# A helical minibinder for a Lactococcus FMN reductase-like protein

The starting design is a 75-residue minibinder that lays two helices against its target, an NADPH-dependent FMN reductase-like domain-containing protein from Lactococcus.

Target sequence: MNTLLINASAEKGDTTRSIARAISTEFDEIRLVDQNIAQFGQVSEIEKDDFDKVIAKINTADKIIGSPVYWGGLTSLLYTFIDRLGEVYHTPKNPFRDKEVVIIVQGAWPQEVLPHAKVYFEHFAENYNFHLLAIVTNLQEAASVNL

Starting design: SEEKKKFFKAYEKEYYARMRRYQANIQMLERKIDALDDDDDNEEEKQHLRNMIESQLFMMKLPKLLYESFKEIAS

This is the structural model for those sequences.
């Protein structure tokens, strides 16, 4: 059993990891800010970026903790990554198929955001064939997750 | 509040830029489909391009819901 944290934060901080640790005591981590991922439609045919490496890392895990950093929306880093997933949409290369996924949502206005985050990630789970177990916003909610 | 209005102004700028990008991606994908001959050998690639168009259309629907909600909240 292997758990991977996909951290979409551009900022350093341990709040995301603290919440993730309440969900799972052990996990690997990928920070999207440290990856060179070109926007959809802008990948050079000559130079490869890090997208395939991130996909390969996700393939090694059974369980995913996703952590979009949020100030009323999803980060541009997360959107860039999800946009690129369109290249593997409906293909065997879709790395999220059958994963068990928990999403950490943090931000300034959680009451206004959470209903929209639920709609978004429920549709994402349907389109990429994964099991959305929970969306959590704090340590207490994270501690209640059975991952 | 003034903080919510400032946030919405920044979100709105990013939202319209993102919508233009998705529309441009769809147009580019449609041109790639049109450039392929009507040949059985091309049908698998055409279907892959159609799947990518579907992904872009999906990506357009969800930010629109957020935009409309945040616009109301910031008013």
């Amino acid at each position: 059993m292997n758990t991977l944290l996909i951290n979409a934060s551009a900022e350093k901080g341990d709040t995301t990891r603290s919440i993730a640790r309440a969900i799972s005591t052990e996990f690997d981590e990928i920070r999207l800010v440290d990856q060179n991922i070109a926007q959809f439609g802008q990948v050079s045919e000559i130079e490869k970026d890090d997208f395939d490496k991130v996909i390969a890392k996700i393939n090694t895990a059974d369980k995913i903790i996703g952590s979009p950093v949020y100030w009323g929306g999803l980060t541009s880093l997360l959107y860039t990554f999800i946009d690129r997933l369109g290249e593997v949409y409906h293909t065997p290369k879709n790395p999220f198929r059958d994963k068990e996924v928990v999403i950490i949502v943090q931000g300034a206005w959680p009451q206004e955001v959470l209903p929209h985050a639920k709609v978004y990630f429920e549709h994402f789970a349907e389109n990429y064939n994964f099991h959305l177990l929970a969306i959590v916003t704090n340590l207490q909610e994270a501690a209640s997750v059975n991952l | 509040s003034e903080e919510k209005k400032k946030f919405f102004k920044a979100y709105e700028k990013e939202y319209y830029a993102r919508m233009r990008r998705y529309q441009a991606n769809i147009q580019m994908l449609e041109r790639k489909i049109d450039a392929l001959d009507d040949d059985d050998d091309n049908e698998e690639e055409k279907q892959h391009l159609r799947n990518m168009i579907e992904s872009q259309l999906f990506m357009m629907k969800l930010p629109k819901l957020l935009y409309e909600s945040f616009k109301e909240i910031a008013s």

The first helix reaches from target Trp109 and Trp71 past Asp83 to Phe40. The second crosses target Tyr89, Phe124, Tyr120 and His116. All structures and binding effects here come from computation and would need checking by experiment.

Each mutant is made from, and compared with, the best design so far. Mutations are always in the binder.

## Phenylalanine 58 to leucine

Phe58, on the second helix, rests against target His123, Phe124 and Asn127. What does a smaller hydrophobic residue do here?

Prediction: The mutation is computed to be favorable and is kept. Leucine retains only the Asn127 contact, so the contacts do not explain the gain.

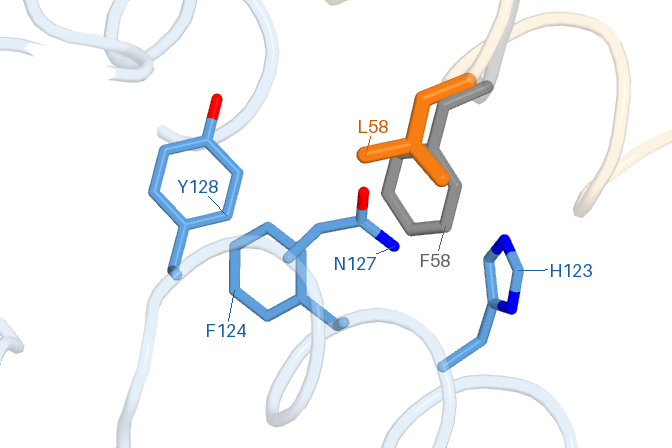
Phenylalanine 58 (gray, old) to leucine (orange, new), with target His123, Phe124 and Asn127 in blue. The close-ups each come from a single predicted structure, whose polar contacts are dashed; some don't hold up in repeat predictions, and the text doesn't count them.

## Glutamate 54 to tyrosine and serine 55 to tyrosine

Both second-helix residues touch target Tyr89, and Ser55 also meets target Gly86. How do two aromatic rings fare?

Prediction: The score is about level, and neither is kept. Tyr54 only grazes target Tyr89, while Tyr55 hydrogen-bonds to target Tyr128 and the Ile82 backbone. Packing lost at binder positions 56 and 58 may offset this.

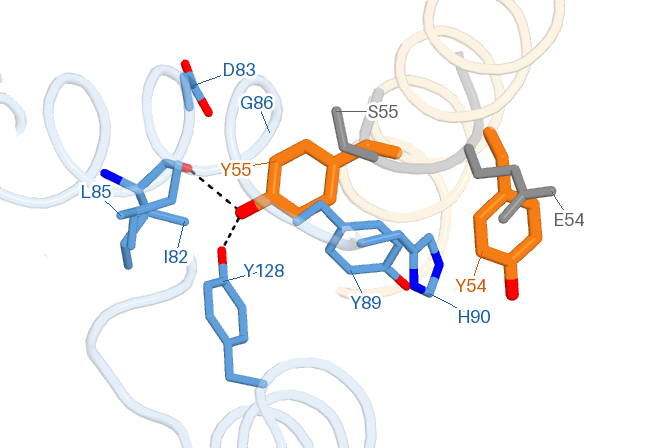
Glutamate 54 and serine 55 to tyrosine, near target Ile82, Tyr89 and Tyr128.

## Serine 55 to alanine

Does Ser55 need its hydroxyl to sit against target Gly86 and Tyr89?

Prediction: The mutation is computed to be neutral, so serine stays. Alanine touches the same residues, suggesting that the hydroxyl adds little at this stage.

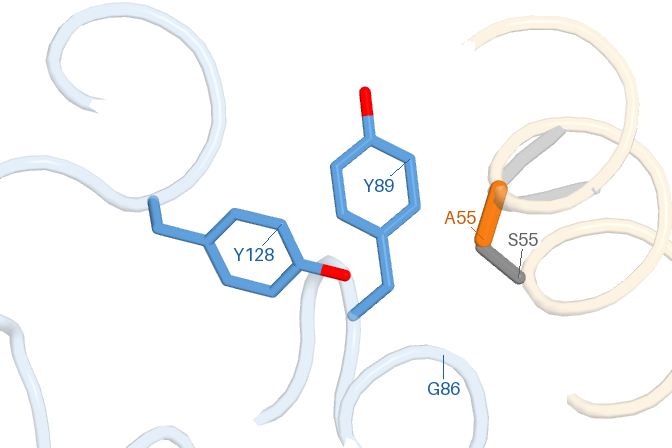
Serine 55 to alanine, beside target Gly86 and Tyr89.

## Leucine 58 to histidine

Leu58 leans on target Asn127. What happens with a polar ring in its place?

Prediction: The mutant is expected to be a weaker binder, and leucine stays. Histidine only brushes target Tyr89, Tyr120 and Asn127. It may give up water in this largely aromatic patch without gaining a hydrogen bond in return.

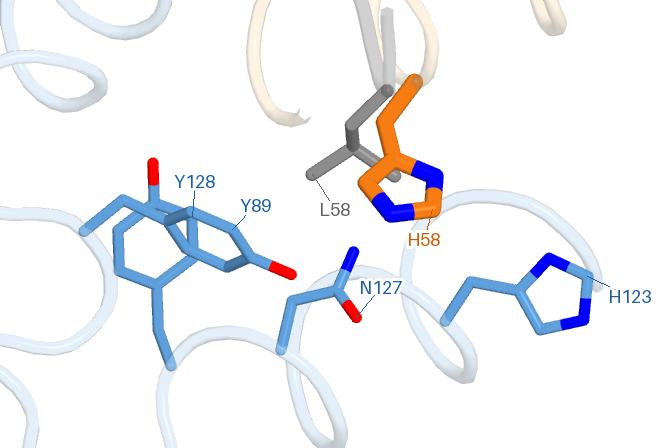
Leucine 58 to histidine, among target Tyr89, His123 and Asn127.

## Glutamine 56 to arginine

Gln56, on the second helix, lies against target Phe40. How does a longer, positive side chain compare?

Prediction: It is inferior by the score and is dropped. Arginine keeps the Phe40 contact and hydrogen-bonds to the target's Asp83 backbone, but binder Glu3 and Ser55 lose contacts. Accommodating its length may disturb the fit.

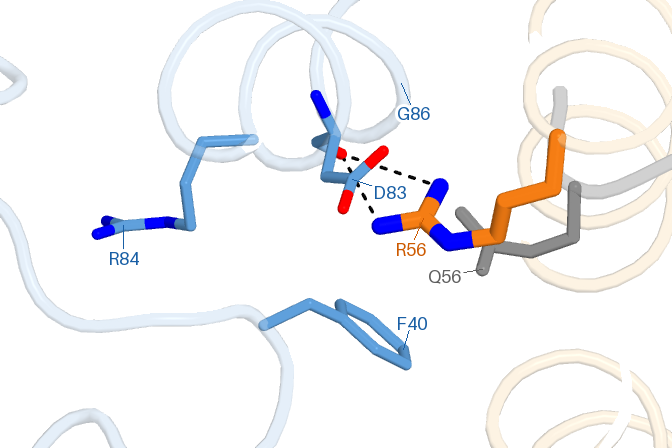
Glutamine 56 to arginine, near target Phe40 and Asp83.

## Leucine 66 to tyrosine

Leu66, late in the second helix, touches target His116. Does an aromatic replacement matter?

Prediction: Little change is expected, and leucine remains. Tyrosine keeps that contact and also reaches target Gly73, so there appears to be room for a ring but little reward.

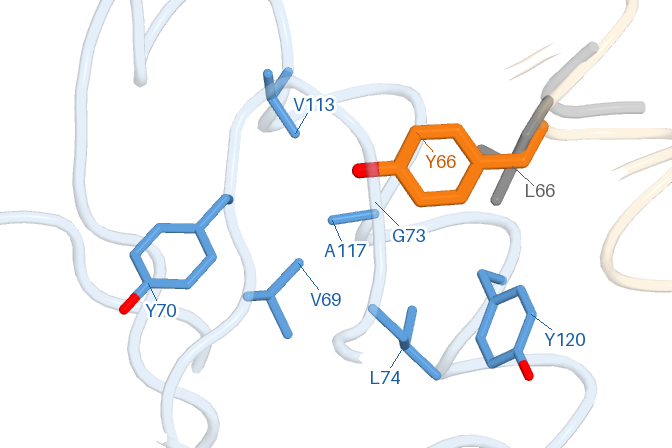
Leucine 66 to tyrosine, near target Tyr70, Gly73 and Tyr120.

## Lysine 4 to arginine and methionine 59 to isoleucine

Lys4, on the first helix, touches target Trp109 and forms a salt bridge with Glu112. Met59, on the second, meets target Ile82. What follows from two conservative swaps?

Prediction: The pair is computed to be unfavorable and is discarded. Arg4 stays on target Trp109 without the salt bridge. Ile59 touches target Ile82 and Asp83, while binder Tyr22 loses its hydrogen bond to Asp83. Either broken polar link could contribute.

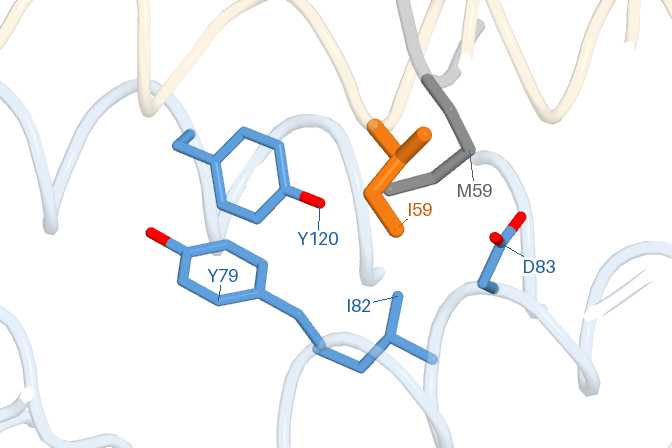
Methionine 59 to isoleucine, beside target Ile82 and Asp83.

## Leucine 66 to asparagine

What if Leu66, resting on target His116, becomes polar?

Prediction: The mutant scores about the same and is not adopted. Asparagine has no lasting contact, and the binder shifts on the target. New hydrogen bonds from elsewhere on the helix to target Tyr89 and His123 may compensate.

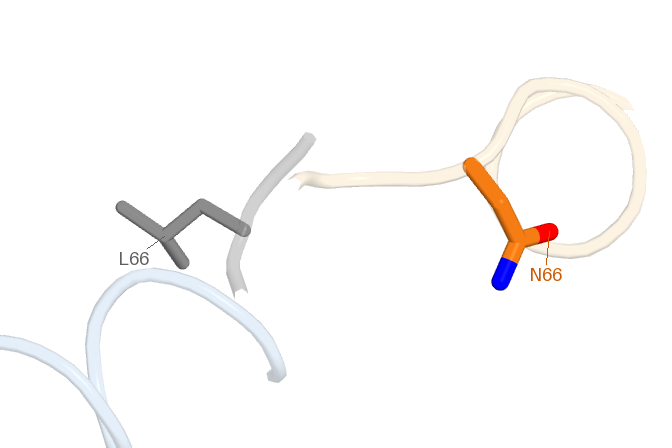
Leucine 66 to asparagine, with the old binder overlaid on the new pose.

## Arginine 18 to alanine

Arg18, on the first helix, lies against target Tyr79. What does trimming it to a methyl group do?

Prediction: This is expected to hurt greatly, so arginine stays. Alanine makes no stable contact, and binder Glu3, Leu62 and Phe70 each lose one. Arginine's reach probably helps seat the binder.

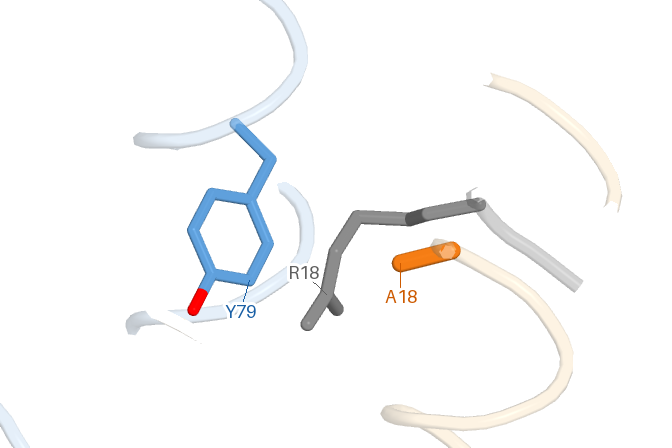
Arginine 18 to alanine, next to target Tyr79.

## Glutamine 56 to serine and leucine 65 to valine

Gln56 touches target Phe40, while Leu65, further along the helix, skims target Val119. How do shorter side chains fare?

Prediction: The mutant is far inferior by the score and is set aside. Neither new residue holds a target contact. Lost reach is a plausible cause, though the two effects cannot be separated.

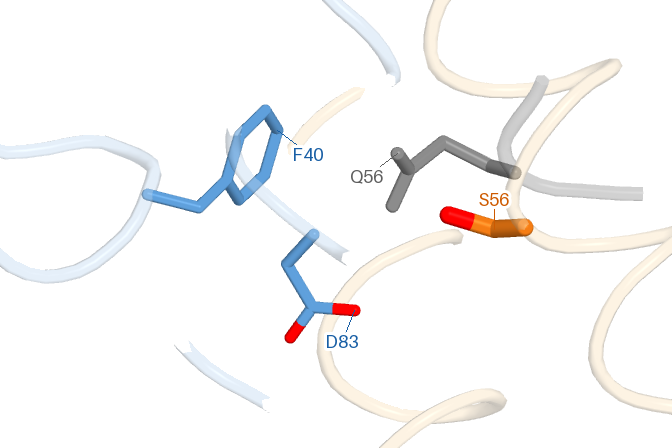
Glutamine 56 to serine, near target Phe40 and Asp83.

## Serine 69 to glycine

Ser69, near the end of the second helix, touches and hydrogen-bonds to target His116. What comes of removing its side chain?

Prediction: A stronger binder is expected, and glycine is carried forward. It hardly reaches His116, but binder Leu66 now meets target Tyr120, and binder Phe70 meets target Val113. Although glycine usually destabilizes helices, here it may let its neighbors settle closer.

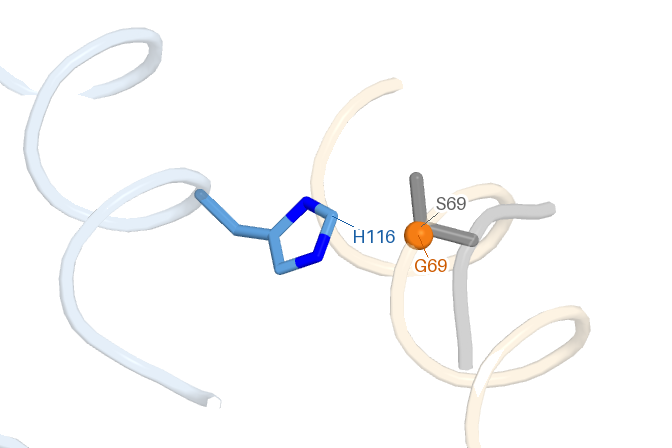
Serine 69 to glycine, beside target His116.

## Serine 55 to alanine and glutamine 56 to phenylalanine

Ser55 meets target Gly86 and Tyr89, and Gln56 meets target Phe40. What if both become hydrophobic?

Prediction: The combination is expected to hurt and is not kept. Ala55 preserves its contacts and Phe56 touches target Phe40 and Asp83, but binder positions 58, 62 and 63 lose packing. Since alanine alone is neutral in an earlier design, the bulky ring is the likelier cause.

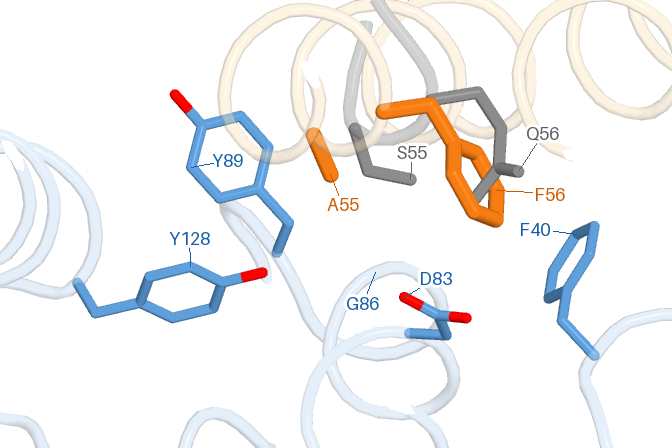
Serine 55 to alanine and glutamine 56 to phenylalanine, near target Phe40, Asp83 and Tyr89.

## Tyrosine 22 to arginine and methionine 59 to phenylalanine

Tyr22, on the first helix, hydrogen-bonds to target Asp83, and Met59 touches target Tyr79 and Ile82. How do a charge and a ring compare?

Prediction: The mutant is superior by the score, and both mutations are kept. Arg22 forms a salt bridge with target Asp83, while Phe59 nestles among target Ile82, Tyr120, Phe124 and Tyr128. Charge pairing and aromatic packing could each contribute.

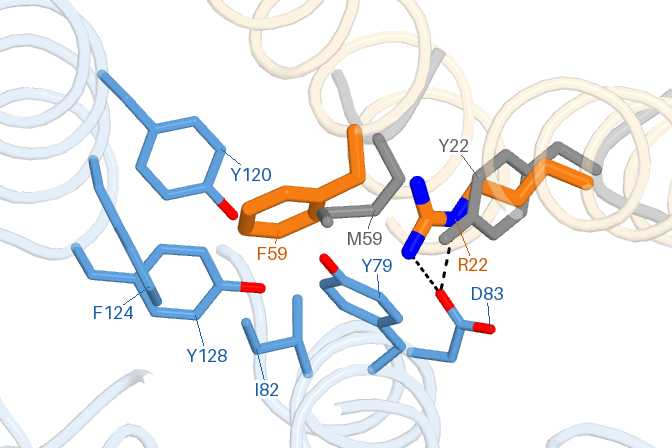
Tyrosine 22 to arginine and methionine 59 to phenylalanine, with target Asp83, Tyr120, Phe124 and Tyr128.

## Glutamate 3 to isoleucine and leucine 66 to tyrosine

Glu3, early in the first helix, touches target Trp109, and Leu66 now meets target Tyr70, His116 and Tyr120. What does replacing both do?

Prediction: A much weaker binder is expected, so neither is kept. Ile3 stays on target Trp109, and Tyr66 hydrogen-bonds to the target's Gly73 backbone. Binder Phe7, Phe8 and Tyr11 lose contacts with target Trp71 or Gly72, which may explain the drop. Tyr66 is neutral in an earlier design, but its surroundings have changed, so either mutation could be responsible.

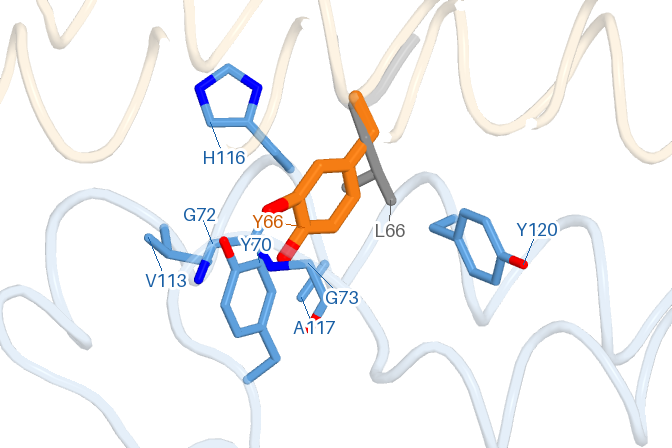
Leucine 66 to tyrosine, among target Gly72, Gly73, His116 and Tyr120.

## Histidine 48 to tyrosine and proline 63 to alanine

On the second helix, His48 hydrogen-bonds to the target's Glu87 backbone, and Pro63 touches target Tyr120. How does this pair of mutations fare?

Prediction: Together they are expected to help, and both are carried forward. Tyr48 keeps the hydrogen bond and adds packing against target Glu87 and Thr91. Ala63 only grazes target Tyr120, but replacing proline may steady the helix. Their separate shares are unknown.

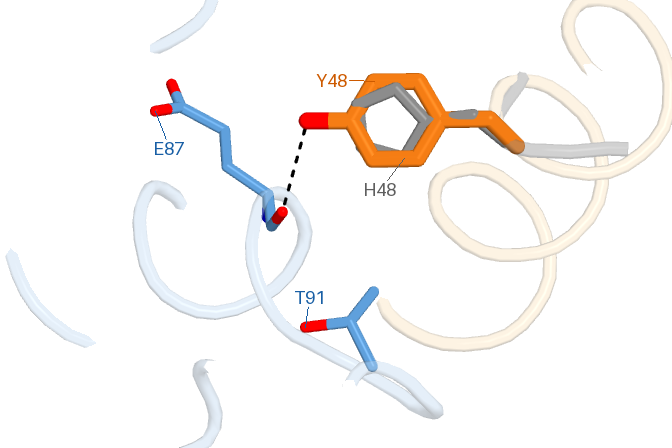
Histidine 48 to tyrosine, beside target Glu87 and Thr91.

## Tyrosine 11 to asparagine and glycine 69 to isoleucine

Tyr11, on the first helix, lightly touches target Tyr79, as Gly69 does target His116. What happens when one shrinks and the other grows?

Prediction: The result is computed to be highly unfavorable and is discarded. Asn11 hydrogen-bonds to the target's Trp71 backbone and Ile69 presses on target His116, yet binder Phe8, Met28 and Ser55 lose contacts. Bulk at 69 may push the binder off its seat, though Asn11 could also matter.

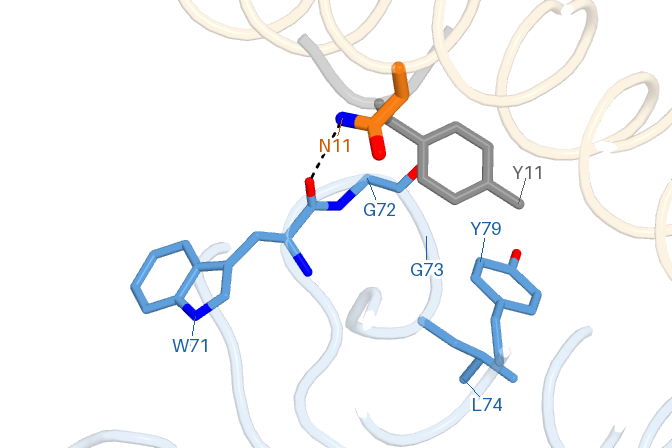
Tyrosine 11 to asparagine, near target Trp71, Gly72 and Tyr79.

## Methionine 52 to glutamine

Met52, on the second helix, contacts target Phe40 and Glu87. Does a polar side chain of similar length change anything?

Prediction: No clear difference is computed, and methionine stays. Glutamine keeps both contacts and adds target Gly86, suggesting that length matters more than polarity here.

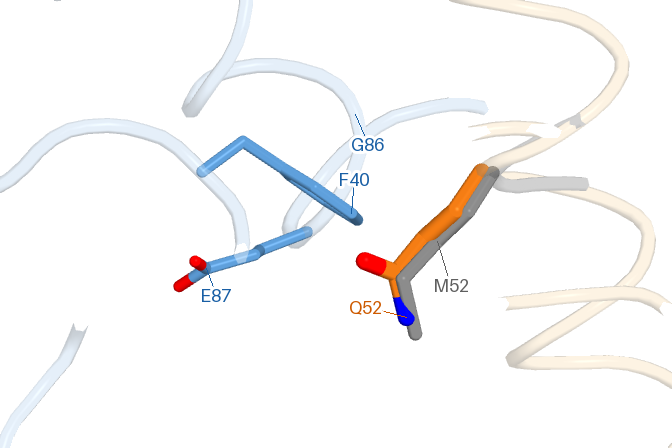
Methionine 52 to glutamine, with target Phe40, Gly86 and Glu87.

## Leucine 29 to phenylalanine and isoleucine 73 to phenylalanine

Leu29, on the first helix, touches target Phe40. Ile73, on the second, touches target Trp71, Glu112 and His116. How do larger hydrophobic residues compare?

Prediction: By the score they are greatly inferior, and both are dropped. Phe29 still meets target Phe40, but binder Asn25 and Met28 no longer pack there, and Phe73 loses target His116. Crowding at either site is plausible.

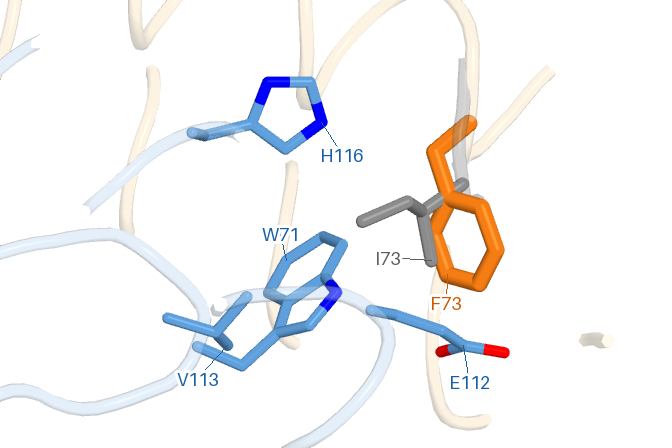
Isoleucine 73 to phenylalanine, near target Trp71, Glu112 and His116.

## The final design and what the predictions favor

The best design overall is expected to be a much stronger binder than the starting one. It carries tyrosine 22 to arginine, histidine 48 to tyrosine, phenylalanine 58 to leucine, methionine 59 to phenylalanine, proline 63 to alanine and serine 69 to glycine.

Final sequence: SEEKKKFFKAYEKEYYARMRRRQANIQMLERKIDALDDDDDNEEEKQYLRNMIESQLLFMKLAKLLYEGFKEIAS

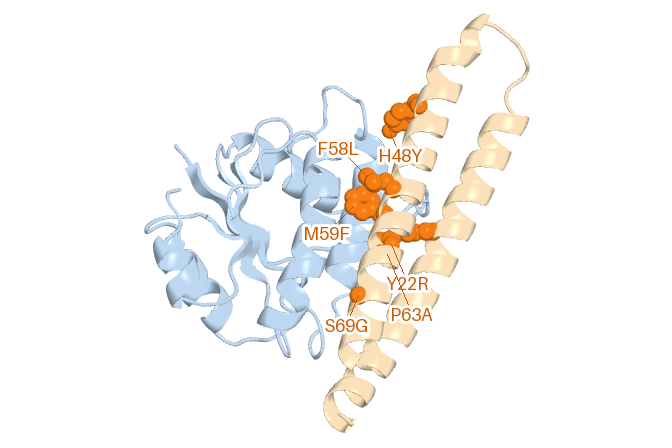
The final complex, with the target pale blue, the binder pale orange and the changed side chains as orange spheres.

The predictions favor a hydrophobic center, with binder Leu58, Phe59 and Leu62 against the target patch of Tyr120, Phe124 and Tyr128. Beside it they favor long, positive side chains, with binder Arg18 and Arg22 pairing with target Asp83. Binder Lys4, Phe7, Phe8, Phe70 and Ile73 gather around target Trp71, while binder Asn25, Met28, Leu29 and Met52 cover target Phe40.

Glutamine is preferred at binder position 56, glycine at 69, and tyrosine at 48 together with alanine at 63. Positions 52, 55 and 66 tolerate some variation. The predictions argue against alanine at 18, histidine at 58, and added bulk that wins a local contact at the expense of packing around target Trp71 or Phe40.